Designing a nanobody against a Paraburkholderia acyl carrier protein

The site on this acyl carrier protein from Paraburkholderia posed a problem of mixed chemistry. Its mostly helical surface placed greasy side chains among aspartates and glutamates, so a binder had to cover nonpolar patches without stripping water from carboxylates and leaving them unpaired. All structures and outcomes described here were computed, and none was measured in an experiment.

Target sequence: MSTPTSIEDRVKKVIREQMAIYGSFAPDAISNDFSLADDAGFDSLDRVEVAIGLESEFGIEIEDTVVWAMTTVQDAINAVTNAQGVSA

Starting nanobody (VHH) sequence: DVQLVESGGGSVQAGGSLRLSCAASGRGIIIFISAWFRQAPGKEREFVVAILWRNGYTSYADSVKGRFTISVDNAKDTVYLQMNSLKPEDTAVYYCAARAGTSDSSKGRLYWGLGTQVTVSS

Residues are numbered sequentially along each chain, not by an antibody scheme. The starting design could not be placed on the target with confidence. Each trial applied one or two swaps to the best design so far and was compared with it.

Trial 1. Y57R in CDR2 was combined with A97F in CDR3. With no reliable starting pose, neither old residue had assignable contacts. The pair weakened predicted affinity for the target. The pose stayed uncertain, so contacts could not explain the loss, and both swaps were dropped.

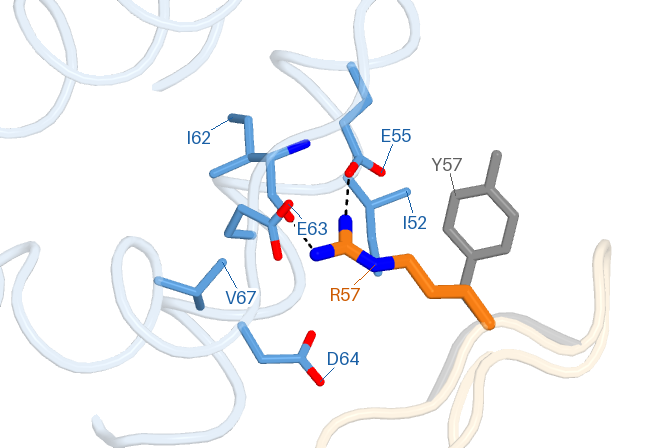
Y57R near target Ile52, Glu55 and Asp64, with the old binder laid onto the new pose, the old side chain in gray, the new one in orange and target residues in blue. The close-ups each come from a single predicted structure, whose polar contacts are dashed; the text follows the consensus of the predictions, so the two can differ.

Trial 2. T58V replaced a hydroxyl with a methyl group in CDR2, where the binder's Thr58 had no established partner. Carrying T58V, the binder was expected to attach about as firmly as before. There was still no dependable pose to interpret, and the swap was not kept.

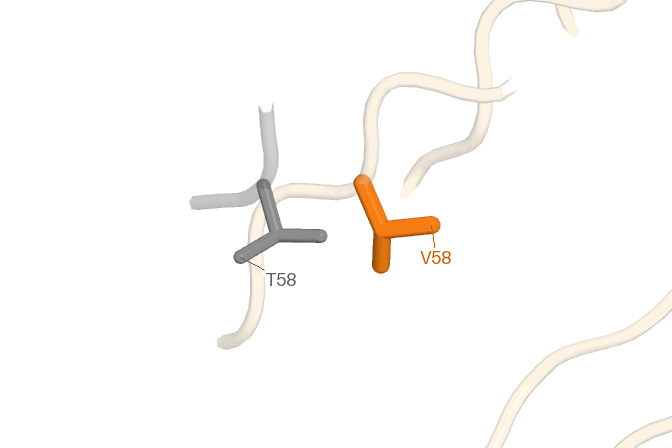
T58V, with no target residue close enough to be drawn.

Trial 3. L52M put a longer, unbranched side chain in place of the binder's CDR2 Leu52, whose contacts were also unknown. The prediction made L52M a loser for binding. Methionine's flexibility may have been a cost, but the complex remained too uncertain to show a cause. Leucine stayed.

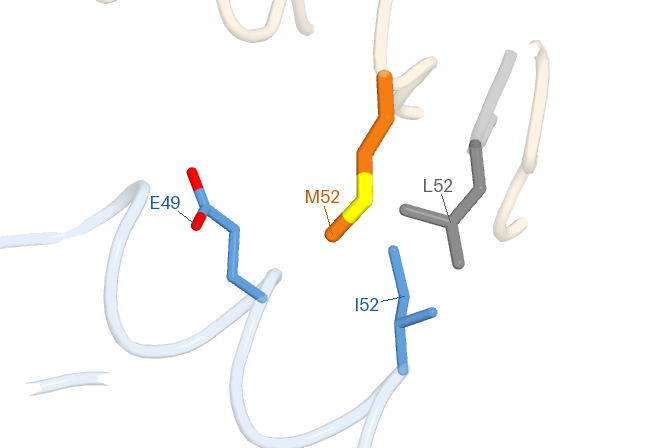
L52M beside target Glu49 and Ile52.

Trial 4. T58I and S59K changed adjacent CDR2 residues, neither yet reliably located against the target. Once they were introduced, the nanobody became a tighter binder in the model, and a confident pose emerged. Lys59 lay against target Ile52 and Glu55, formed a salt bridge with Glu55 and hydrogen bonded to the backbone of target Ile62. Ile58 made no lasting contact. Lysine plausibly suited this spot because its hydrocarbon stem could cover a greasy residue while its charged tip reached oxygen atoms, although the swaps were not tested apart. Both were carried forward.

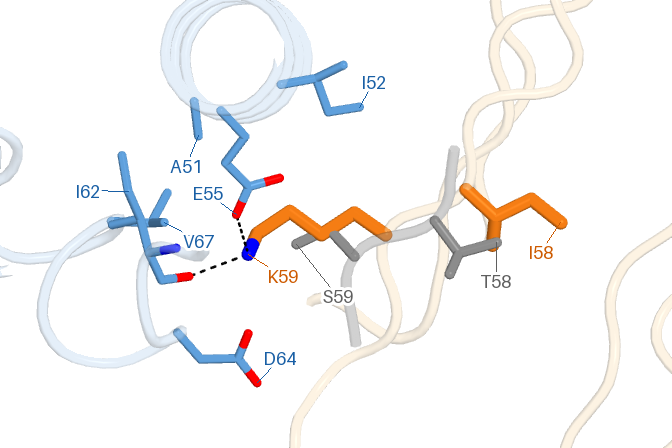
S59K and T58I with target Ala51, Ile52, Glu55 and Ile62.

Trial 5. R99K and G108P both fell in CDR3. The binder's Arg99 had rested on target Ile21 and paired with Glu49, while Gly108 had no stable contact. The computed binding verdict was favorable. Lys99 took different partners, packing against target Tyr22 and Leu45 and forming salt bridges with Asp43 and Asp46, and Pro108 settled on Tyr22. The lysine may have fitted the neighboring aspartates well, and proline may have stiffened the loop while offering its ring to the tyrosine. The credit could not be divided, and both swaps joined the best design so far.

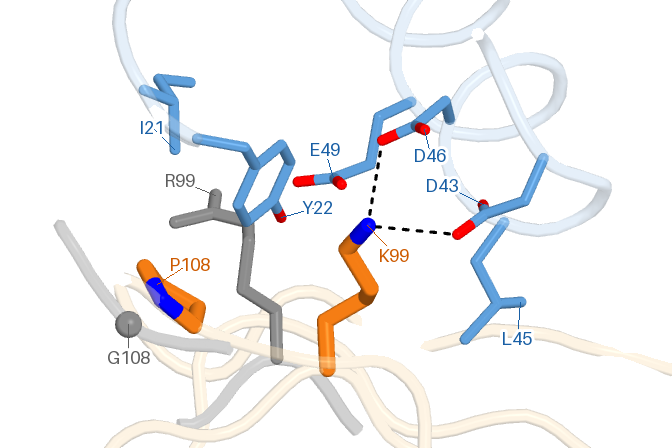
R99K and G108P among target Ile21, Tyr22, Asp43, Leu45, Asp46 and Glu49.

Trial 6. L52F enlarged the binder's Leu52, which in the current pose packed against target Glu49 and Ile52. The swap sharply weakened predicted affinity, and the pose became unreliable. Together with the earlier methionine result, this suggested a space suited to leucine's shape, where being hydrophobic was not enough. The swap was discarded.

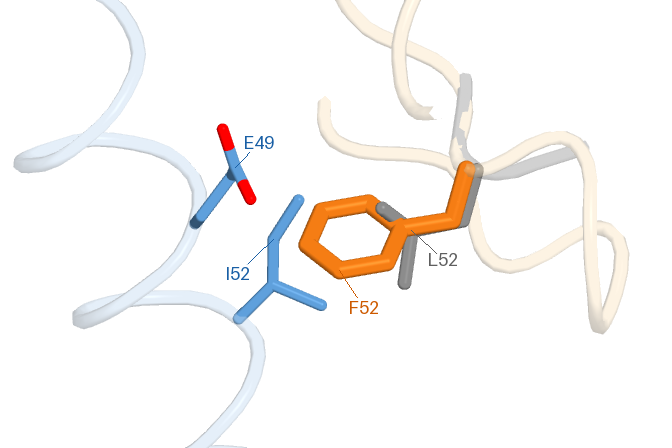
L52F next to target Glu49 and Ile52.

Trial 7. P108L replaced the CDR3 proline that sat on target Tyr22. With this swap, the binder was predicted to attach less firmly. Leu108 leaned on target Ile21 instead. The binder's Lys99 gained a hydrogen bond to Tyr22 and a salt bridge with Glu49, while its Phe37 lost contact with target Trp68. The added polar contacts apparently did not make up for losing proline's fit or its restraint on the loop. Proline was retained.

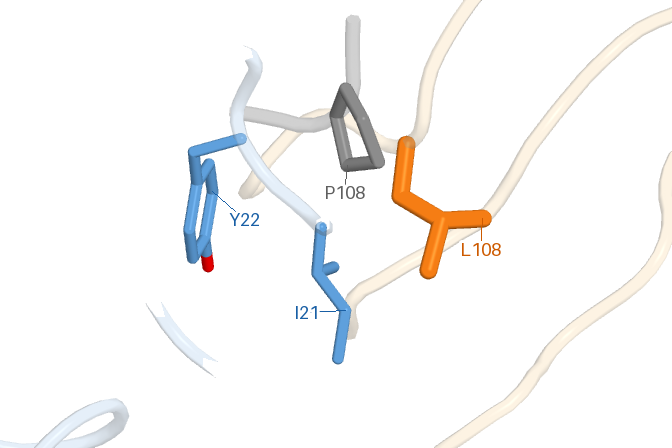
P108L with target Ile21 and Tyr22.

Trial 8. I33Y in CDR1 came with K107L in CDR3. The binder's Ile33 had packed on target Leu45 and Glu49, and Lys107 had only grazed Tyr22. In the model, the pair was a heavy loser for binding, and no trustworthy pose remained. Tyrosine may have crowded the helix, and removing a positive charge may have reduced attraction to the acidic target, but neither idea could be checked from contacts. Neither swap was kept.

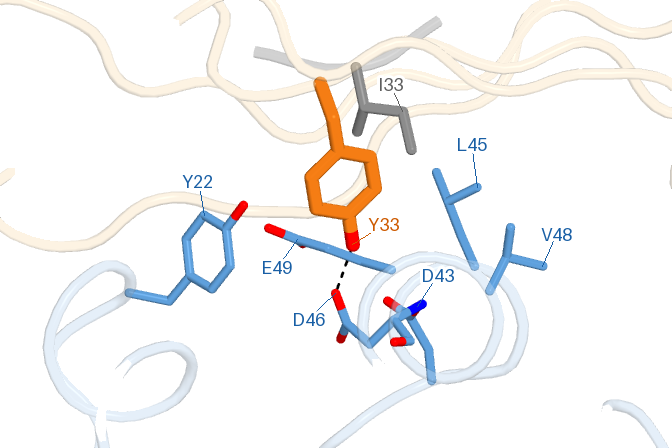
I33Y facing target Leu45, Val48 and Glu49.

Trial 9. A35V in CDR1 was paired with P108K in CDR3. The binder's Ala35 had been at the edge of contact with target Leu45, and Pro108 had rested on Tyr22. With both introduced, the nanobody became a much weaker binder in the prediction. Yet Val35 and the binder's Ala97 now packed on Leu45, and Lys108 still reached Tyr22, so the contacts did not explain the loss. A looser CDR3 or crowding by valine was possible. Both swaps were set aside.

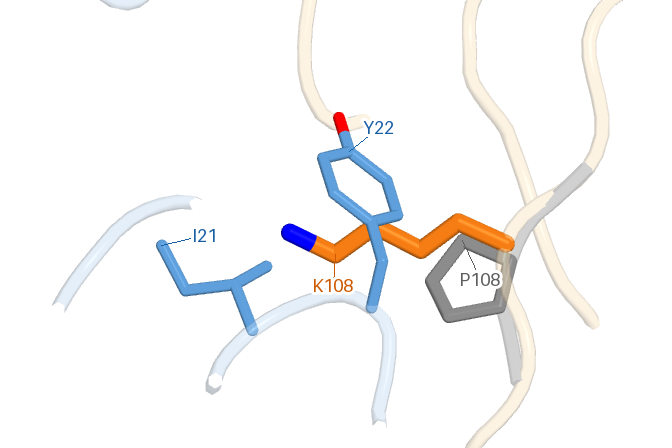
P108K alongside target Ile21 and Tyr22.

Trial 10. A98M lengthened a CDR3 alanine that only brushed target Leu45. The modelled binding verdict was neutral. Met98 made the same marginal contact, suggesting that the extra atoms added little to the interface. Alanine stayed.

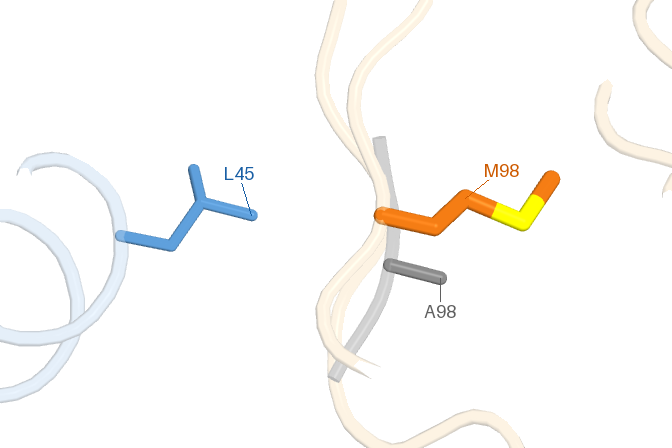
A98M near target Leu45.

Trial 11. K59R in CDR2 was combined with L110R in CDR3. The binder's Lys59 had packed on target Ala51, Ile52 and Glu55, with its salt bridge to Glu55 and hydrogen bond to the Ile62 backbone. Leu110 had lain against target Asp43 and Leu45. The pair greatly weakened predicted affinity. Arg59 kept those polar links and added a salt bridge to target Asp64, but stopped packing on Ala51 and Glu55. Arg110 paired with Asp43 and Asp46 and left Leu45. Exposed salt bridges compete with water, so they may have been poor payment for the lost packing. Arg110 may also have competed with the binder's Lys99 for the aspartates. Both swaps were dropped.

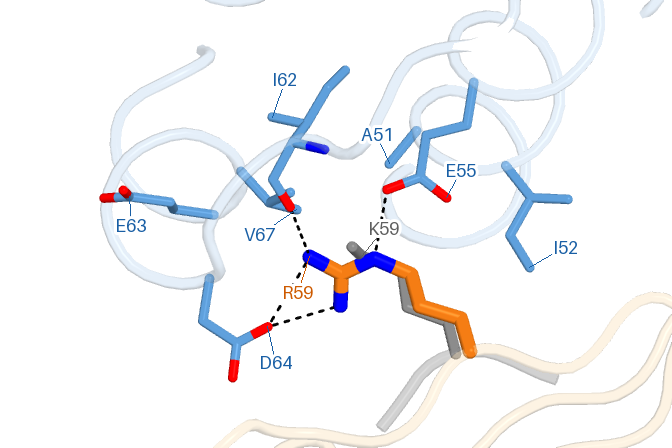
K59R with target Ala51, Ile52, Glu55, Ile62 and Asp64.

Trial 12. L110V shortened the CDR3 leucine that touched target Asp43 and Leu45. Carrying it, the binder was expected to hold the target less firmly. Val110 touched the same residues, but the binder's Lys99 exchanged its salt bridge with Asp43 for one with Glu49. Valine probably filled the space less well and let the loop shift. Leucine was retained.

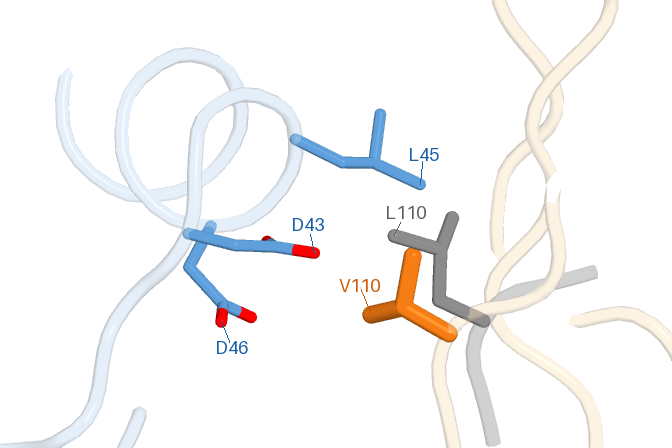
L110V beside target Asp43, Leu45 and Asp46.

Trial 13. Y57P in CDR2 came with L110W in CDR3. The binder's Tyr57 had packed on target Ile52 and hydrogen bonded to Glu55, while Leu110 had contacted Asp43 and Leu45. The calculation marked the pair as a clear loser for binding, by a wide margin. Pro57 touched target Ser56 instead, and Trp110 packed on Leu45 and hydrogen bonded to Asp46. The binder's Trp112 also reached Leu45, but its Ile33 lost that contact and its Phe37 left target Trp68. Either proline's backbone constraint or tryptophan's bulk could have disturbed the fit. Neither was carried forward.

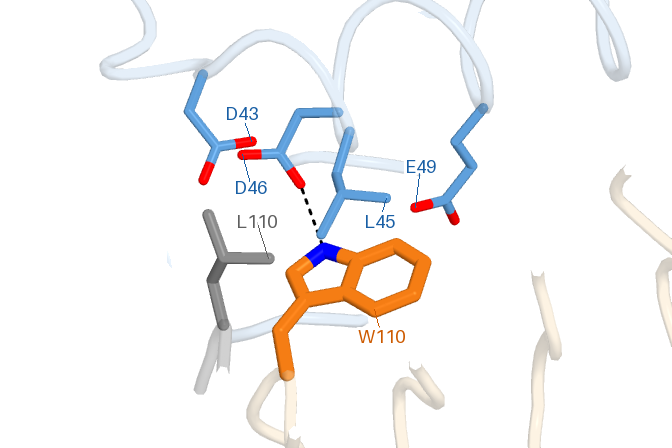
L110W among target Asp43, Leu45, Asp46 and Glu49.

Trial 14. Y57D put a small acidic residue in place of the CDR2 tyrosine that contacted target Ile52 and Glu55. Once it was introduced, the nanobody became a much tighter binder in the model. Asp57 still packed on Ile52 but made no hydrogen bond to Glu55. Elsewhere, the binder's Arg54 gained a salt bridge with target Glu49, its Phe32 reached Ile21 and its Ala35 packed on Leu45, while its Phe37 let go of Leu45 and Trp68. An added acid would not normally suit an acidic surface, so the benefit was probably indirect. Aspartate may have let CDR2 settle differently, without the constraint of a proline or the length of an arginine. The swap was kept.

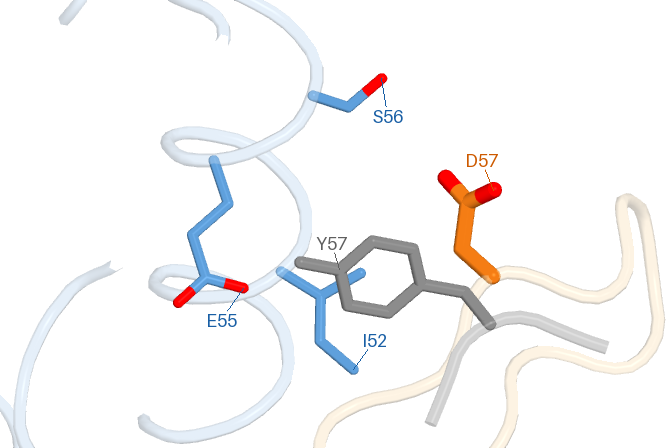
Y57D near target Ile52, Glu55 and Ser56.

Trial 15. F32H in CDR1 was paired with L110N in CDR3. The binder's Phe32 had covered target Ile21 and Tyr22, and Leu110 had packed on Leu45. The predicted binding verdict was strongly unfavorable. His32 kept only Tyr22, and Asn110 gave up Leu45 for a hydrogen bond to Asp43. The binder's Ala35 also lost Leu45, although its Phe37 regained it. Both swaps put polar groups where nonpolar ones had covered greasy surface, a likely cost that could not be apportioned between them. Both were discarded.

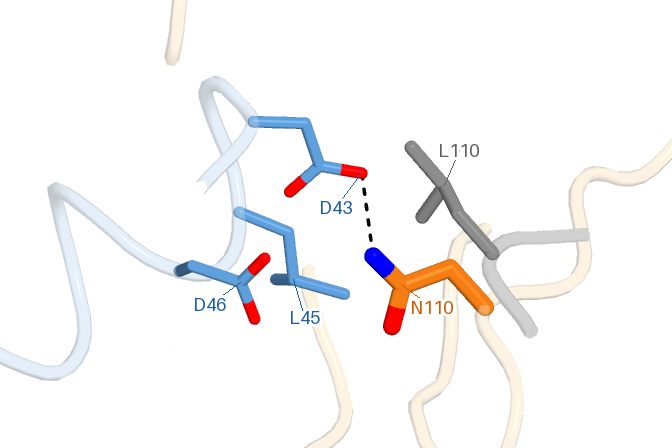
L110N with target Asp43, Leu45 and Asp46.

Trial 16. I33F enlarged the CDR1 isoleucine lying on target Leu45 and Glu49. It substantially weakened predicted affinity. Phe33 kept those neighbors and added target Val48 and Ile52, but the binder's Arg54 lost its salt bridge with Glu49, and its Asp62 lost a hydrogen bond to the backbone of target Asp64. The ring may have wedged the surfaces out of register despite touching more residues, which would also fit the earlier result involving tyrosine here. Isoleucine stayed.

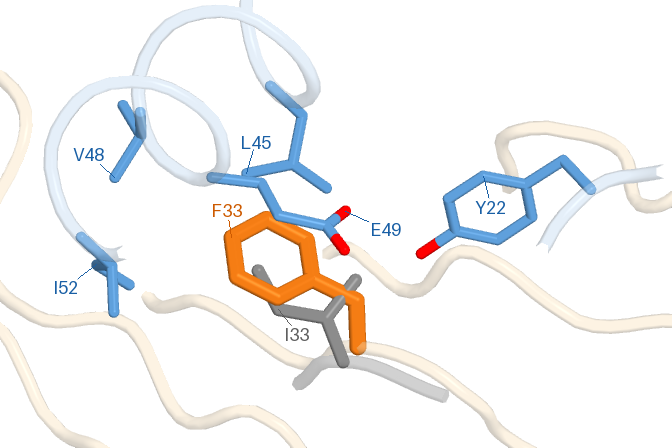
I33F against target Leu45, Val48, Glu49 and Ile52.

Trial 17. F32Y in CDR1 came with P108A in CDR3. The binder's Phe32 had packed on target Ile21 and Tyr22, and Pro108 on Tyr22. Carrying both swaps, the binder was predicted to attach less firmly. The new residues kept the same partners, leaving no visible explanation in the contacts. Lost loop rigidity would agree with the other proline replacements, though an unpaired tyrosine hydroxyl could also have contributed. Neither swap was kept.

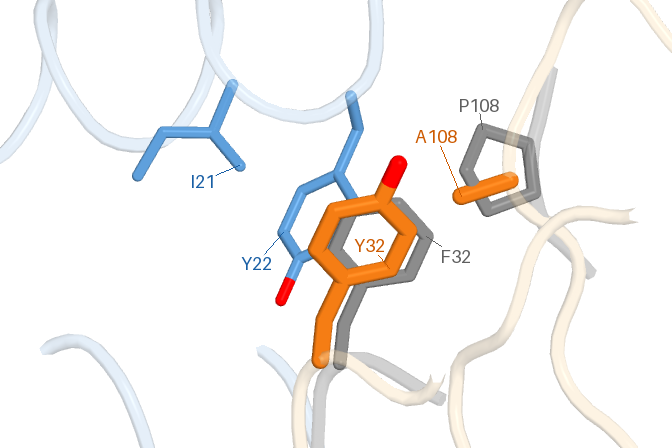
F32Y and P108A beside target Ile21 and Tyr22.

Trial 18. K99R and P108A were made together in CDR3. The binder's Lys99 had packed on target Tyr22 and Asp46 and formed salt bridges with Asp43 and Asp46, while Pro108 had rested on Tyr22. The prediction counted the pair a major loser for binding. Arg99 kept the salt bridges and hydrogen bonded to Tyr22, but no longer packed on Asp46. Ala108 hardly reached Tyr22, and the binder's Ala35 lost target Leu45. The loss exceeded that of the previous P108A combination, hinting that arginine fitted less well than lysine without isolating its effect. Both swaps were dropped.

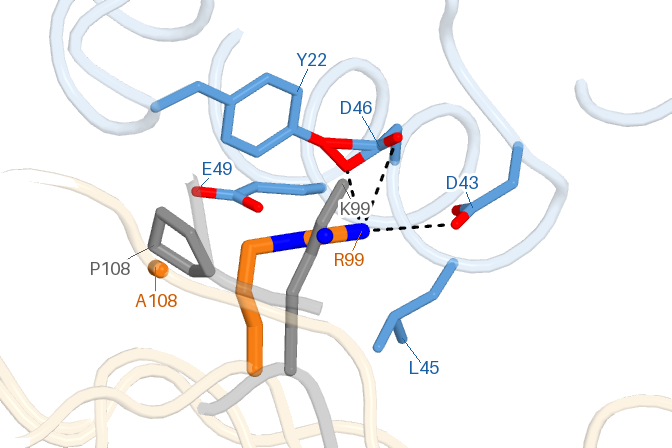
K99R and P108A with target Tyr22, Asp43, Leu45 and Asp46.

The best design overall came from trial 14 and carried Y57D, T58I, S59K, R99K and G108P. It had a confidently modelled interface and was predicted to bind far better than the starting nanobody.

Final sequence: DVQLVESGGGSVQAGGSLRLSCAASGRGIIIFISAWFRQAPGKEREFVVAILWRNGDIKYADSVKGRFTISVDNAKDTVYLQMNSLKPEDTAVYYCAAKAGTSDSSKPRLYWGLGTQVTVSS

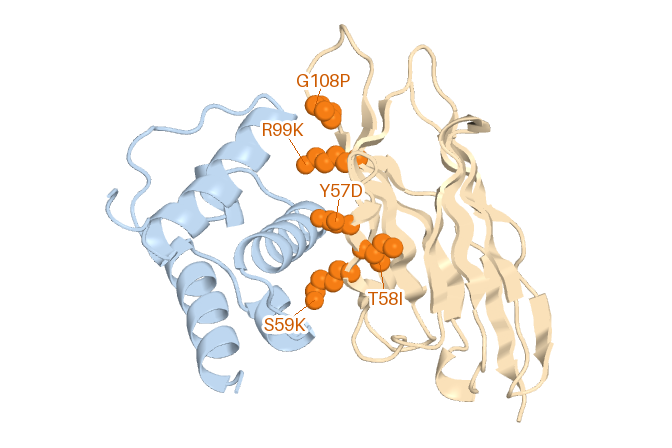
The whole final complex, with the target in pale blue, the binder in pale orange and the side chains that differ from the start as orange spheres.

For this target, the predictions favored closely fitted nonpolar side chains over the greasy patches. The binder's Ile33, Ala35 and Leu110 gathered around target Leu45, its Leu52 met target Glu49 and Ile52, and its Phe32 covered Ile21 and Tyr22. Pro108 also sat on Tyr22, and every trial that replaced it fared worse. The binder's framework Phe47 packed on target Val48 and Trp68, but was never varied.

Among the acids, the predictions favored the binder's Lys59 at target Glu55 and its Lys99 at Asp43 and Asp46, each combining packing with charge pairing. The binder's Arg54 paired with Glu49 and its framework Lys65 with Glu61, while its Asp62 hydrogen bonded to the Asp64 backbone despite nearby like charges. Position 57 did best with aspartate, apparently through its effect on the surrounding fit.

The predictions argued against aromatic rings at binder positions 33 and 52 and against shortening Leu110. Less directly, since the swaps came in pairs, they disfavored polar or bulky residues at 110, more polar rings at 32 and arginine in place of either interface lysine at 59 or 99. Extra salt bridges or contacts did not reliably improve predicted binding, particularly when they displaced existing packing.